# A minibinder against a MerR-type helix-turn-helix protein

The target is an HTH MerR-type domain-containing protein from Actinomycetes, possibly just one domain of it.

Target sequence: MGVRLRLNVGMKSSDPPDRRASLSIGSLAERFGLAPHVLRHWESRGLLTPARDPAGRRRYGAADLARVTVILRAKQAGLSLDAIRALVAEPAARRDVLRAQAERLRARIAAAQDALALVECALGCDQADVSRCAHARRSPGATEPAPGQ

The starting design is a helical minibinder of 94 residues.

Starting sequence: GSRRAVRRVLEVARQLLAEARRLLEEFGRILAEDEEADDSEYRRISRQLNQARDEFKQIRRELKKDPGDPEVIERLAELQMRAFALHDKVYLQI

Predicted complex (target, then binder):
Amino acid sequence: MGVRLRLNVGMKSSDPPDRRASLSIGSLAERFGLAPHVLRHWESRGLLTPARDPAGRRRYGAADLARVTVILRAKQAGLSLDAIRALVAEPAARRDVLRAQAERLRARIAAAQDALALVECALGCDQADVSRCAHARRSPGATEPAPGQ
Amino acid sequence: GSRRAVRRVLEVARQLLAEARRLLEEFGRILAEDEEADDSEYRRISRQLNQARDEFKQIRRELKKDPGDPEVIERLAELQMRAFALHDKVYLQI
Repeated sequence: MGVRLRLNVGMKSSDPPDRRASLSIGSLAERFGLAPHVLRHWESRGLLTPARDPAGRRRYGAADLARVTVILRAKQAGLSLDAIRALVAEPAARRDVLRAQAERLRARIAAAQDALALVECALGCDQADVSRCAHARRSPGATEPAPGQ
Repeated sequence: GSRRAVRRVLEVARQLLAEARRLLEEFGRILAEDEEADDSEYRRISRQLNQARDEFKQIRRELKKDPGDPEVIERLAELQMRAFALHDKVYLQI
């Protein structure tokens, strides 16, 4: 820390918290590609607890950034906020939450496979014969459908 | 064959659009409780959902008239992808 004044620290705890990189709600939202109301909603659900400056404005520090990262990654993976809260608060619920997510992903894969089958049939039917589409679908060696069909 | 796949893709698209609408209603309630919230994303998603629902109805009508029309089948596959994207977009808001 040089002549910091200050200077010597694991976060030598003498630095005021407001001198650390803290962000406004707008700056944090922009960094993560979120609307500010998303961050306020997460706060109202107990997932964030930002500090307040003297004017009452929200200030976000490094711990808040880490928490937003985790929440956003879990949301992008398809978890609800309730599921995310359960994962944090109830380690025993982790397996059931992840199983439910795997089921949702499997359903999405099955839907994509059905759409792909339609496109492949349309490519084979570009000679404009619907009966040829039905015939082409009967290729030998077709694998069994995935479970859950 | 392909007629069963068409029915399955139609049903998945219908379900995704219905779920996305239900999620959009929840998003609207979240925004109503937040005095500082901007509703521009809600309005944008609402328009996109309405457009997707209208396209779904049109595709269903066209497939009734010509069940094997490859251009309509291609539009159906695209609509399912769009329905997933709209669902995911709303889901991130709640």

The site spans a polar patch at target His37, Arg40 and His41, a helix and loop from Lys75 to Ser80, and a helical stretch from Arg108 to Ala122. The binder meets it mainly with its first and third helices.

All structures and binding changes here are computed predictions, not experimental observations. Every mutation is in the binder, and each trial is compared with the baseline, the best design so far.

## Trial 1: Ala77Glu, Gln80Glu, Phe84Trp

In the third helix, Ala77 grazes target Ala115 and Val119, Gln80 rests on target Ala111, and Phe84 lies against target Arg108 and Ala111. With these mutations in place, the binder is predicted to bind far worse, and the baseline stands. No reliable complex emerges. Added charge and bulk may both suit this alanine-rich surface poorly.

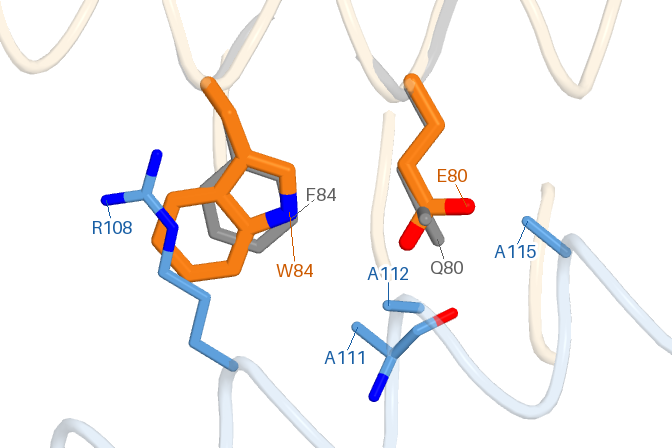
Phe84Trp and Gln80Glu laid onto the earlier pose near target Arg108, Ala111, Ala112 and Ala115, with old side chains gray, new ones orange and target residues blue. These views use one predicted model apiece and draw its polar contacts as dashes; the text follows the consensus of the predictions, so the two can differ.

## Trial 2: Gly1Ser, Gln80His

Gly1 has no lasting target contact, while Gln80 rests on target Ala111. For this pair, predicted binding is lower, and neither is kept. His80 also reaches target Ala112, but the binder shifts, parting Val9 from target Leu118 and Phe84 from target Ala111. The rigid ring may fit less easily than glutamine.

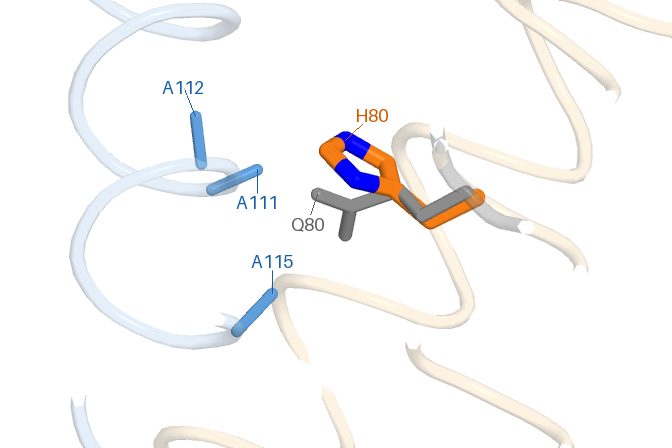
Gln80His beside target Ala111, Ala112 and Ala115.

## Trial 3: Gly1Asp, Val6Pro, Gln93Leu

Gly1 is free, Val6 leans on target Leu118, and Gln93 hydrogen-bonds to target His37. Predicted binding goes down, leaving the baseline unchanged. Pro6 still meets target Leu118, but Leu93 only brushes target Val38, and binder Glu36 loses its salt bridge to target Arg40. The lost polar pairings could be responsible, as could proline's strain on a helix.

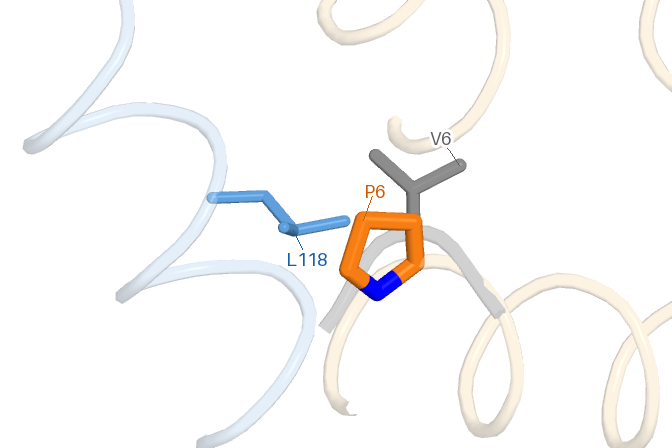
Val6Pro beside target Leu118.

## Trial 4: Phe84His, Ile94Leu

Phe84 covers target Arg108 and Ala111, and the backbone of terminal Ile94 hydrogen-bonds to target His41. The mutations render the modelled binder much less sticky and are discarded. In a shifted pose, His84 retains only target Arg108, and the Leu94 backbone bonds to target Trp42. A smaller, polar ring at 84 probably covers the nonpolar surface less well.

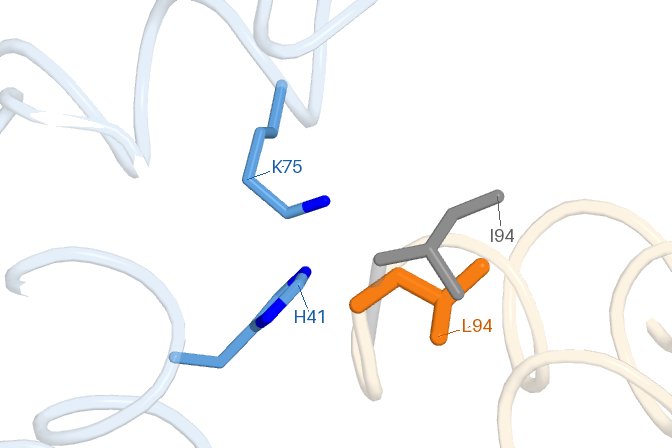
Ile94Leu near target His41 and Lys75.

## Trial 5: Ala77Glu, Asp88Ala

Ala77 sits lightly against target Ala115 and Val119, and Asp88 forms a salt bridge with target Arg108. The predicted interaction suffers greatly, so the baseline remains. The variant has no dependable placement. It plausibly pays both for removing the arginine's partner and for pointing a carboxylate at nonpolar side chains.

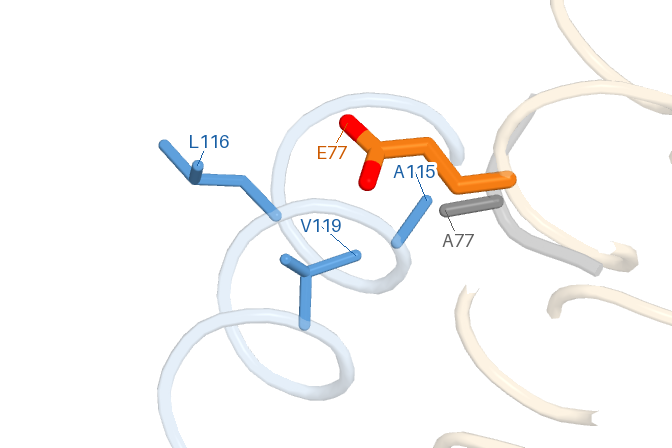
Ala77Glu near target Ala115, Leu116 and Val119.

## Trial 6: Gly1Trp, Phe27Arg, Tyr91Lys

Gly1 has no steady partner, and Phe27 lies on target His37. Tyr91 nestles against target Gly78 and Leu79, hydrogen-bonding to the loop's backbone and, through its own backbone, to target Lys75. With these replacements, the binder is expected to bind far worse, and none is kept. Its position becomes uncertain, perhaps because flexible cations replace well-seated rings near basic target residues.

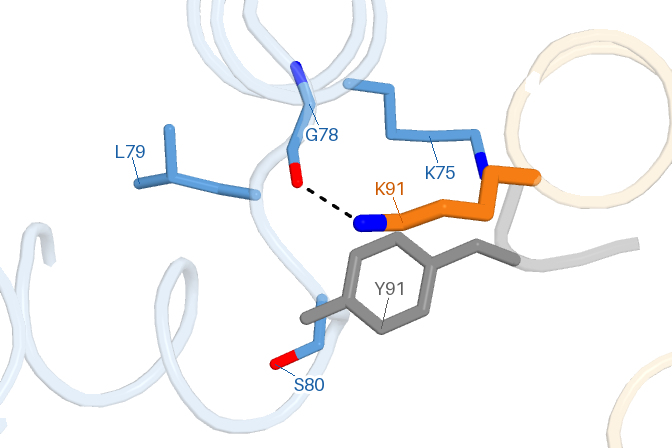
Tyr91Lys beside target Lys75, Gly78, Leu79 and Ser80.

## Trial 7: Ala5Gln, Leu76Phe

Ala5 rests on target Leu118, which binder Leu76 just reaches. For this variant, computed binding is much lower, and the baseline holds. No convincing pose is found. Enlarging both side chains may crowd the target leucine, though their effects cannot be separated.

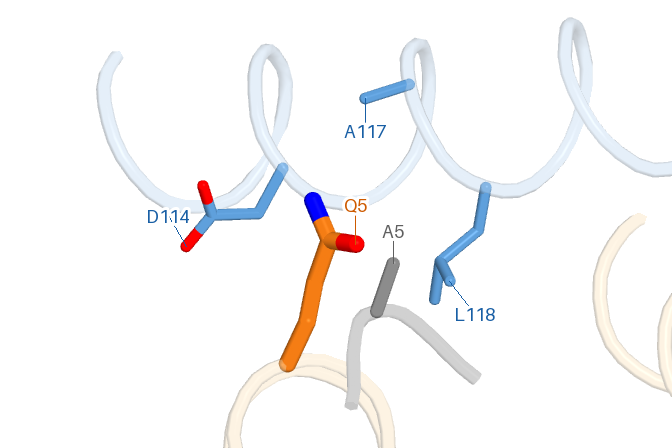
Ala5Gln near target Asp114, Ala117 and Leu118.

## Trial 8: Ser2Met, Gln80Phe

Ser2 skims target Leu118, and Gln80 meets target Ala111. Predicted binding falls steeply, and the pair is dropped. Met2 settles on target Leu118, and Phe80 spreads across target Ala111, Ala112 and Ala115. However, the binder moves, separating Ala5 from target Leu118, Leu31 from target His37 and Phe84 from target Ala111. As with histidine, a ring at 80 seems to gain local contact at the expense of the wider fit.

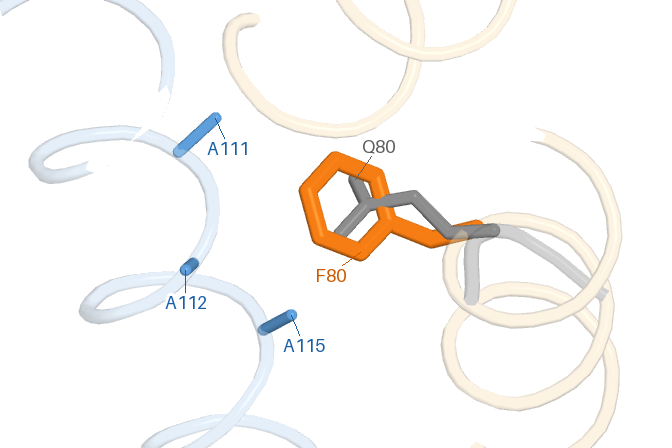
Gln80Phe beside target Ala111, Ala112 and Ala115.

## Trial 9: Val12Ile, Ala77Arg, Asp88Ser

Val12 touches target Ala111, Ala77 grazes target Ala115 and Val119, and Asp88 pairs with target Arg108. The changes make the binder less sticky in the prediction and are set aside. None of the new side chains holds a steady contact, and in the altered pose binder Ala5, Val6 and Val9 leave target Leu118. Losing that hydrophobic cluster and the salt bridge probably explains the decline.

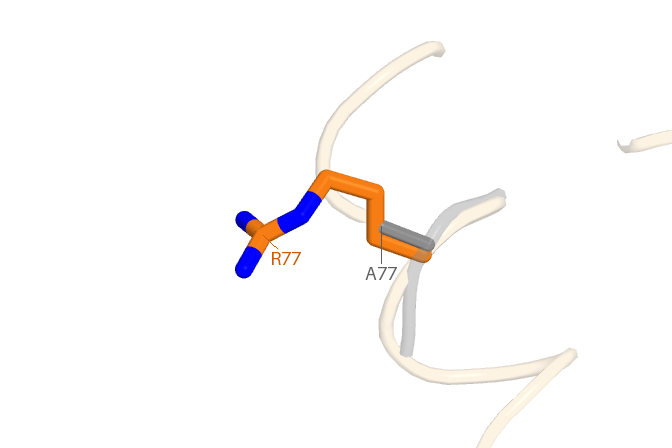
Ala77Arg, with the old binder laid onto the new pose and no target residue close enough to draw.

## Trial 10: Arg14Gln, Tyr91Met

Arg14 makes no regular target contact, whereas Tyr91 engages target Lys75 and the adjoining loop. The modelled interaction suffers badly, and the baseline is retained. No trustworthy complex forms. Position 91 is the likelier cause, since methionine offers neither a flat ring nor a hydrogen-bond donor in its side chain.

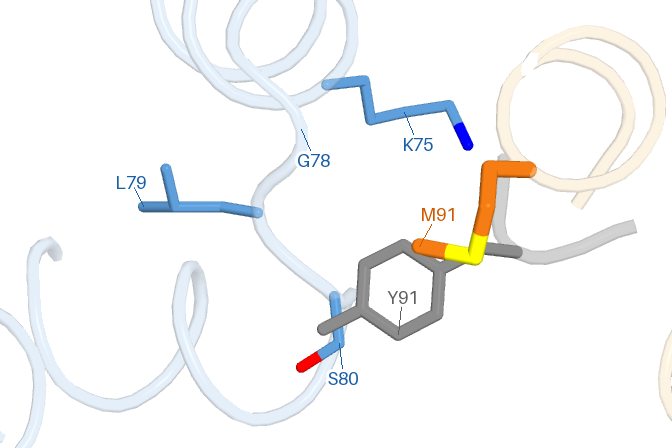
Tyr91Met beside target Lys75, Gly78, Leu79 and Ser80.

## Trial 11: Ser2Leu, Leu92Met

Ser2 is at the edge of target Leu118, and Leu92 lies against target Lys75. With both mutations in place, the binder is predicted to bind better, and this becomes the baseline. Leu2 covers target Leu118 and Cys121, while Met92 only brushes target Leu34, Val38 and Leu72. The pose adjusts, bringing binder Ala77 onto target Leu118 and moving binder Ala5 to target Asp114. The added hydrophobic contact at 2 is a plausible source of the gain, although methionine there did not rescue trial 8.

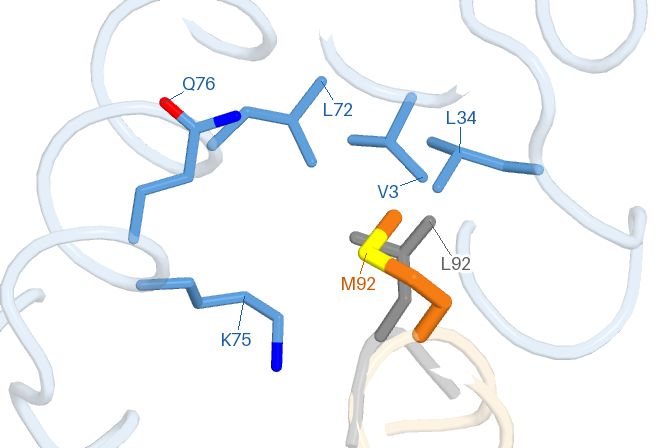
Leu92Met near target Leu34, Leu72 and Lys75.

## Trial 12: Ala5Glu, Asp88Ile

Ala5 now adjoins target Asp114, and Asp88 still pairs with target Arg108. For these mutations, predicted binding is far lower, and neither is adopted. The binder finds no clear placement. Electrostatics offers a likely reason: Glu5 would put like charges together, while Ile88 cannot form the salt bridge.

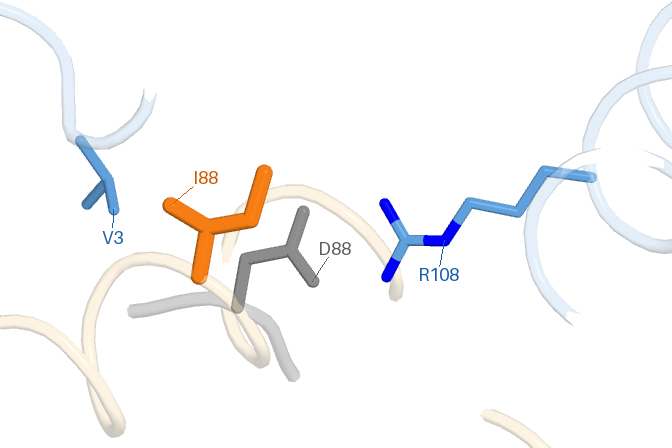
Asp88Ile laid onto the earlier pose, near target Val3 and Arg108.

## Trial 13: Arg8Lys, Ile94Leu

Arg8 lies along target Asp114 in a salt bridge, and the Ile94 backbone now bonds to target Trp42. Computed binding goes down, and the baseline stays. The Leu94 backbone adds a bond to target Lys75, but Lys8 scarcely reaches the aspartate, and binder Ala5 and Ala77 lose contacts. Lysine keeps the charge yet appears to lack the reach and geometry of arginine's guanidinium group.

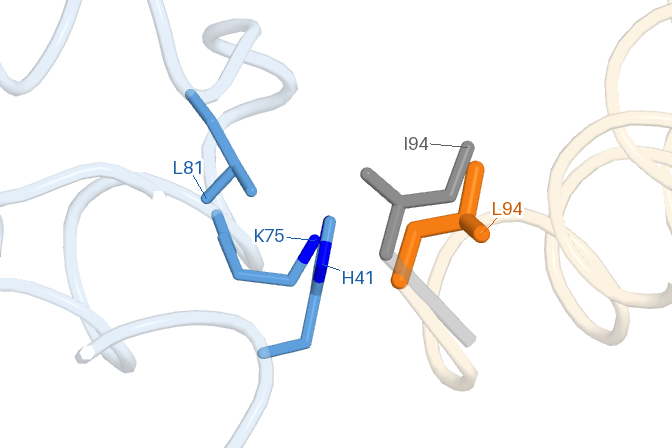
Ile94Leu near target His41, Lys75 and Leu81.

## Trial 14: Pro67Gly, Ile94Val

Pro67 occupies a loop with no steady target contact, and Ile94 bonds through its backbone to target Trp42. The pair leaves the modelled binder less sticky and is not retained. The Val94 backbone switches to target His41, while binder Ala5 leaves target Asp114 and Gln93 loses a backbone bond to target His37. Gly67 makes no lasting contact but may loosen the loop leading into the third helix.

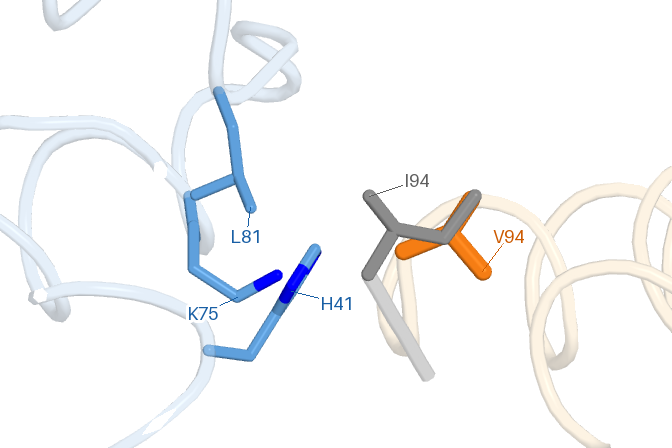
Ile94Val near target His41, Lys75 and Leu81.

## Trial 15: Ile30Lys, Tyr91Phe

Ile30 rests on target His41, while Tyr91, in this baseline, lies against target Lys75 and bonds to it through its backbone. The predicted interaction suffers severely, so both mutations are dropped. Lys30 still meets target His41, and Phe91 extends over target Gly78, Leu79 and Ser80, but the binder shifts and Ala77 leaves target Ala115 and Leu118. The missing hydroxyl or the new charge could matter, but the contacts do not settle which.

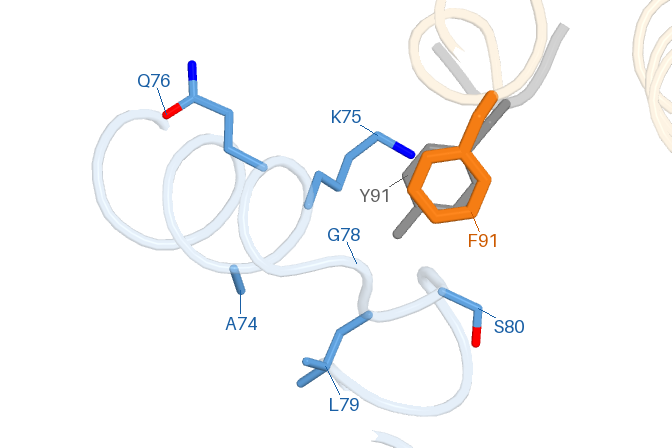
Tyr91Phe beside target Lys75, Gly78, Leu79 and Ser80.

## Trial 16: Met92Leu, Ile94Val

Met92 loosely touches target Leu34, Val38 and Leu72, and the Ile94 backbone bonds to target Trp42. With this pair in place, the binder is expected to bind better, and both are carried forward. In the adjusted pose, the restored Leu92 seats against target Leu34 and Leu72, the Val94 backbone bonds to target His41, and binder Tyr91 regains target Leu79. Branched leucine seems to fit this hydrophobic spot better than methionine. Valine's share is unclear, since it also appeared in the decline of trial 14.

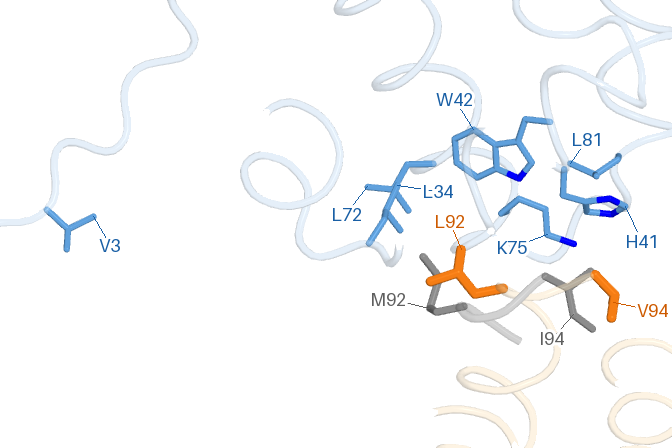
Met92Leu and Ile94Val near target Leu34, His41, Trp42, Leu72 and Lys75.

## Trial 17: Arg8Leu, Leu31Phe

Arg8 pairs with target Asp114, and Leu31 leans on target His37. For this variant, predicted binding is much lower, and the baseline is unchanged. No credible pose results. Leucine cannot balance the aspartate's charge, which fits the earlier decline with lysine, though the larger Phe31 may also interfere.

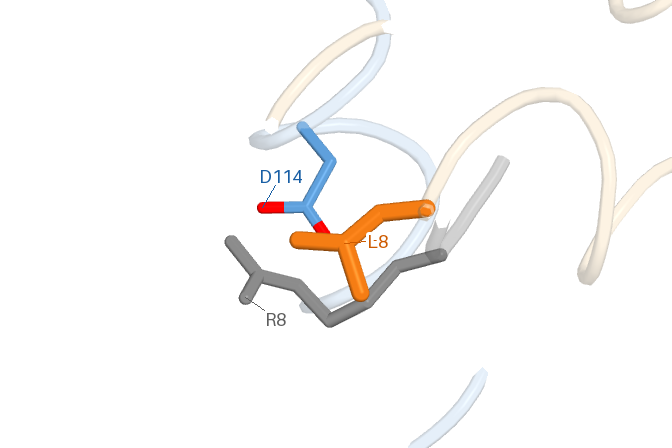
Arg8Leu beside target Asp114.

## Trial 18: Ala5Lys, Asp66Ala, Tyr91His

Ala5 now only grazes target Asp114 and Leu118, and Asp66 forms a salt bridge with target Arg132. Tyr91 lies against target Lys75, Gly78 and Leu79 and hydrogen-bonds to the loop's backbone. Predicted binding goes up, and the variant becomes the baseline.

Lys5 rests on target Ala117, and Ala66 gives up the salt bridge. His91 stays against target Lys75 and Gly78, hydrogen-bonding to Lys75 and to the backbone of Leu79. Histidine combines a ring with side-chain hydrogen bonding, a pairing that lysine, methionine and phenylalanine lack. Lys5 may also suit the nearby target Asp114 electrostatically, but no mutation here can be credited alone.

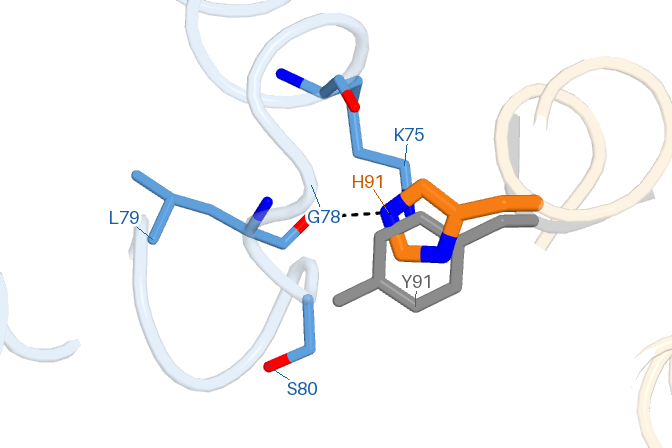
Tyr91His beside target Lys75, Gly78, Leu79 and Ser80.

## The resulting design

The best design is that of trial 18, which differs from the start by Ser2Leu, Ala5Lys, Asp66Ala, Tyr91His and Ile94Val. It is predicted to bind far better than the starting design, with a confidently modelled interface.

Final sequence: GLRRKVRRVLEVARQLLAEARRLLEEFGRILAEDEEADDSEYRRISRQLNQARDEFKQIRRELKKAPGDPEVIERLAELQMRAFALHDKVHLQV

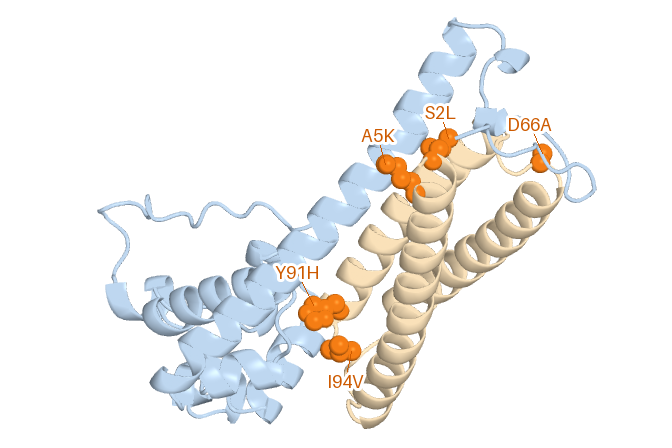
The whole final complex, with the target pale blue, the binder pale orange and side chains that differ from the start as orange spheres.

## What this target wants from a binder

Because mutations were tested in groups, these preferences are inferences. Along the target helix carrying Leu118, the predictions favor aliphatic binder residues: Leu2 against target Cys121, Val6, Val9 and Leu76 around target Leu118, and Val12 on target Ala111. A small Ala77, a flexible Gln80 and a nonpolar ring at Phe84 complete that face. Binder Arg8 and Asp88 supply opposite charges to target Asp114 and Arg108, and lysine is accommodated at position 5.

Near the binder's C-terminus, the predictions favor a hydrogen-bonding ring at 91 for the loop after target Lys75, and leucine at 92 for target Leu34 and Leu72. Binder Gln93 and the backbone of Val94 bond to target His37 and His41, which binder Phe27, Ile30 and Leu31 also cover. Binder Asp34 and Glu36, never varied, pair with target Arg40.

The predictions argue against charge at binder position 77, rings or glutamate at 80, glutamate at 5, replacing Arg8, Phe84 or Asp88, and anything at 91 that lacks either a ring or a polar group. They also disfavor extra local contact that pulls the binder's helices away from the rest of the site.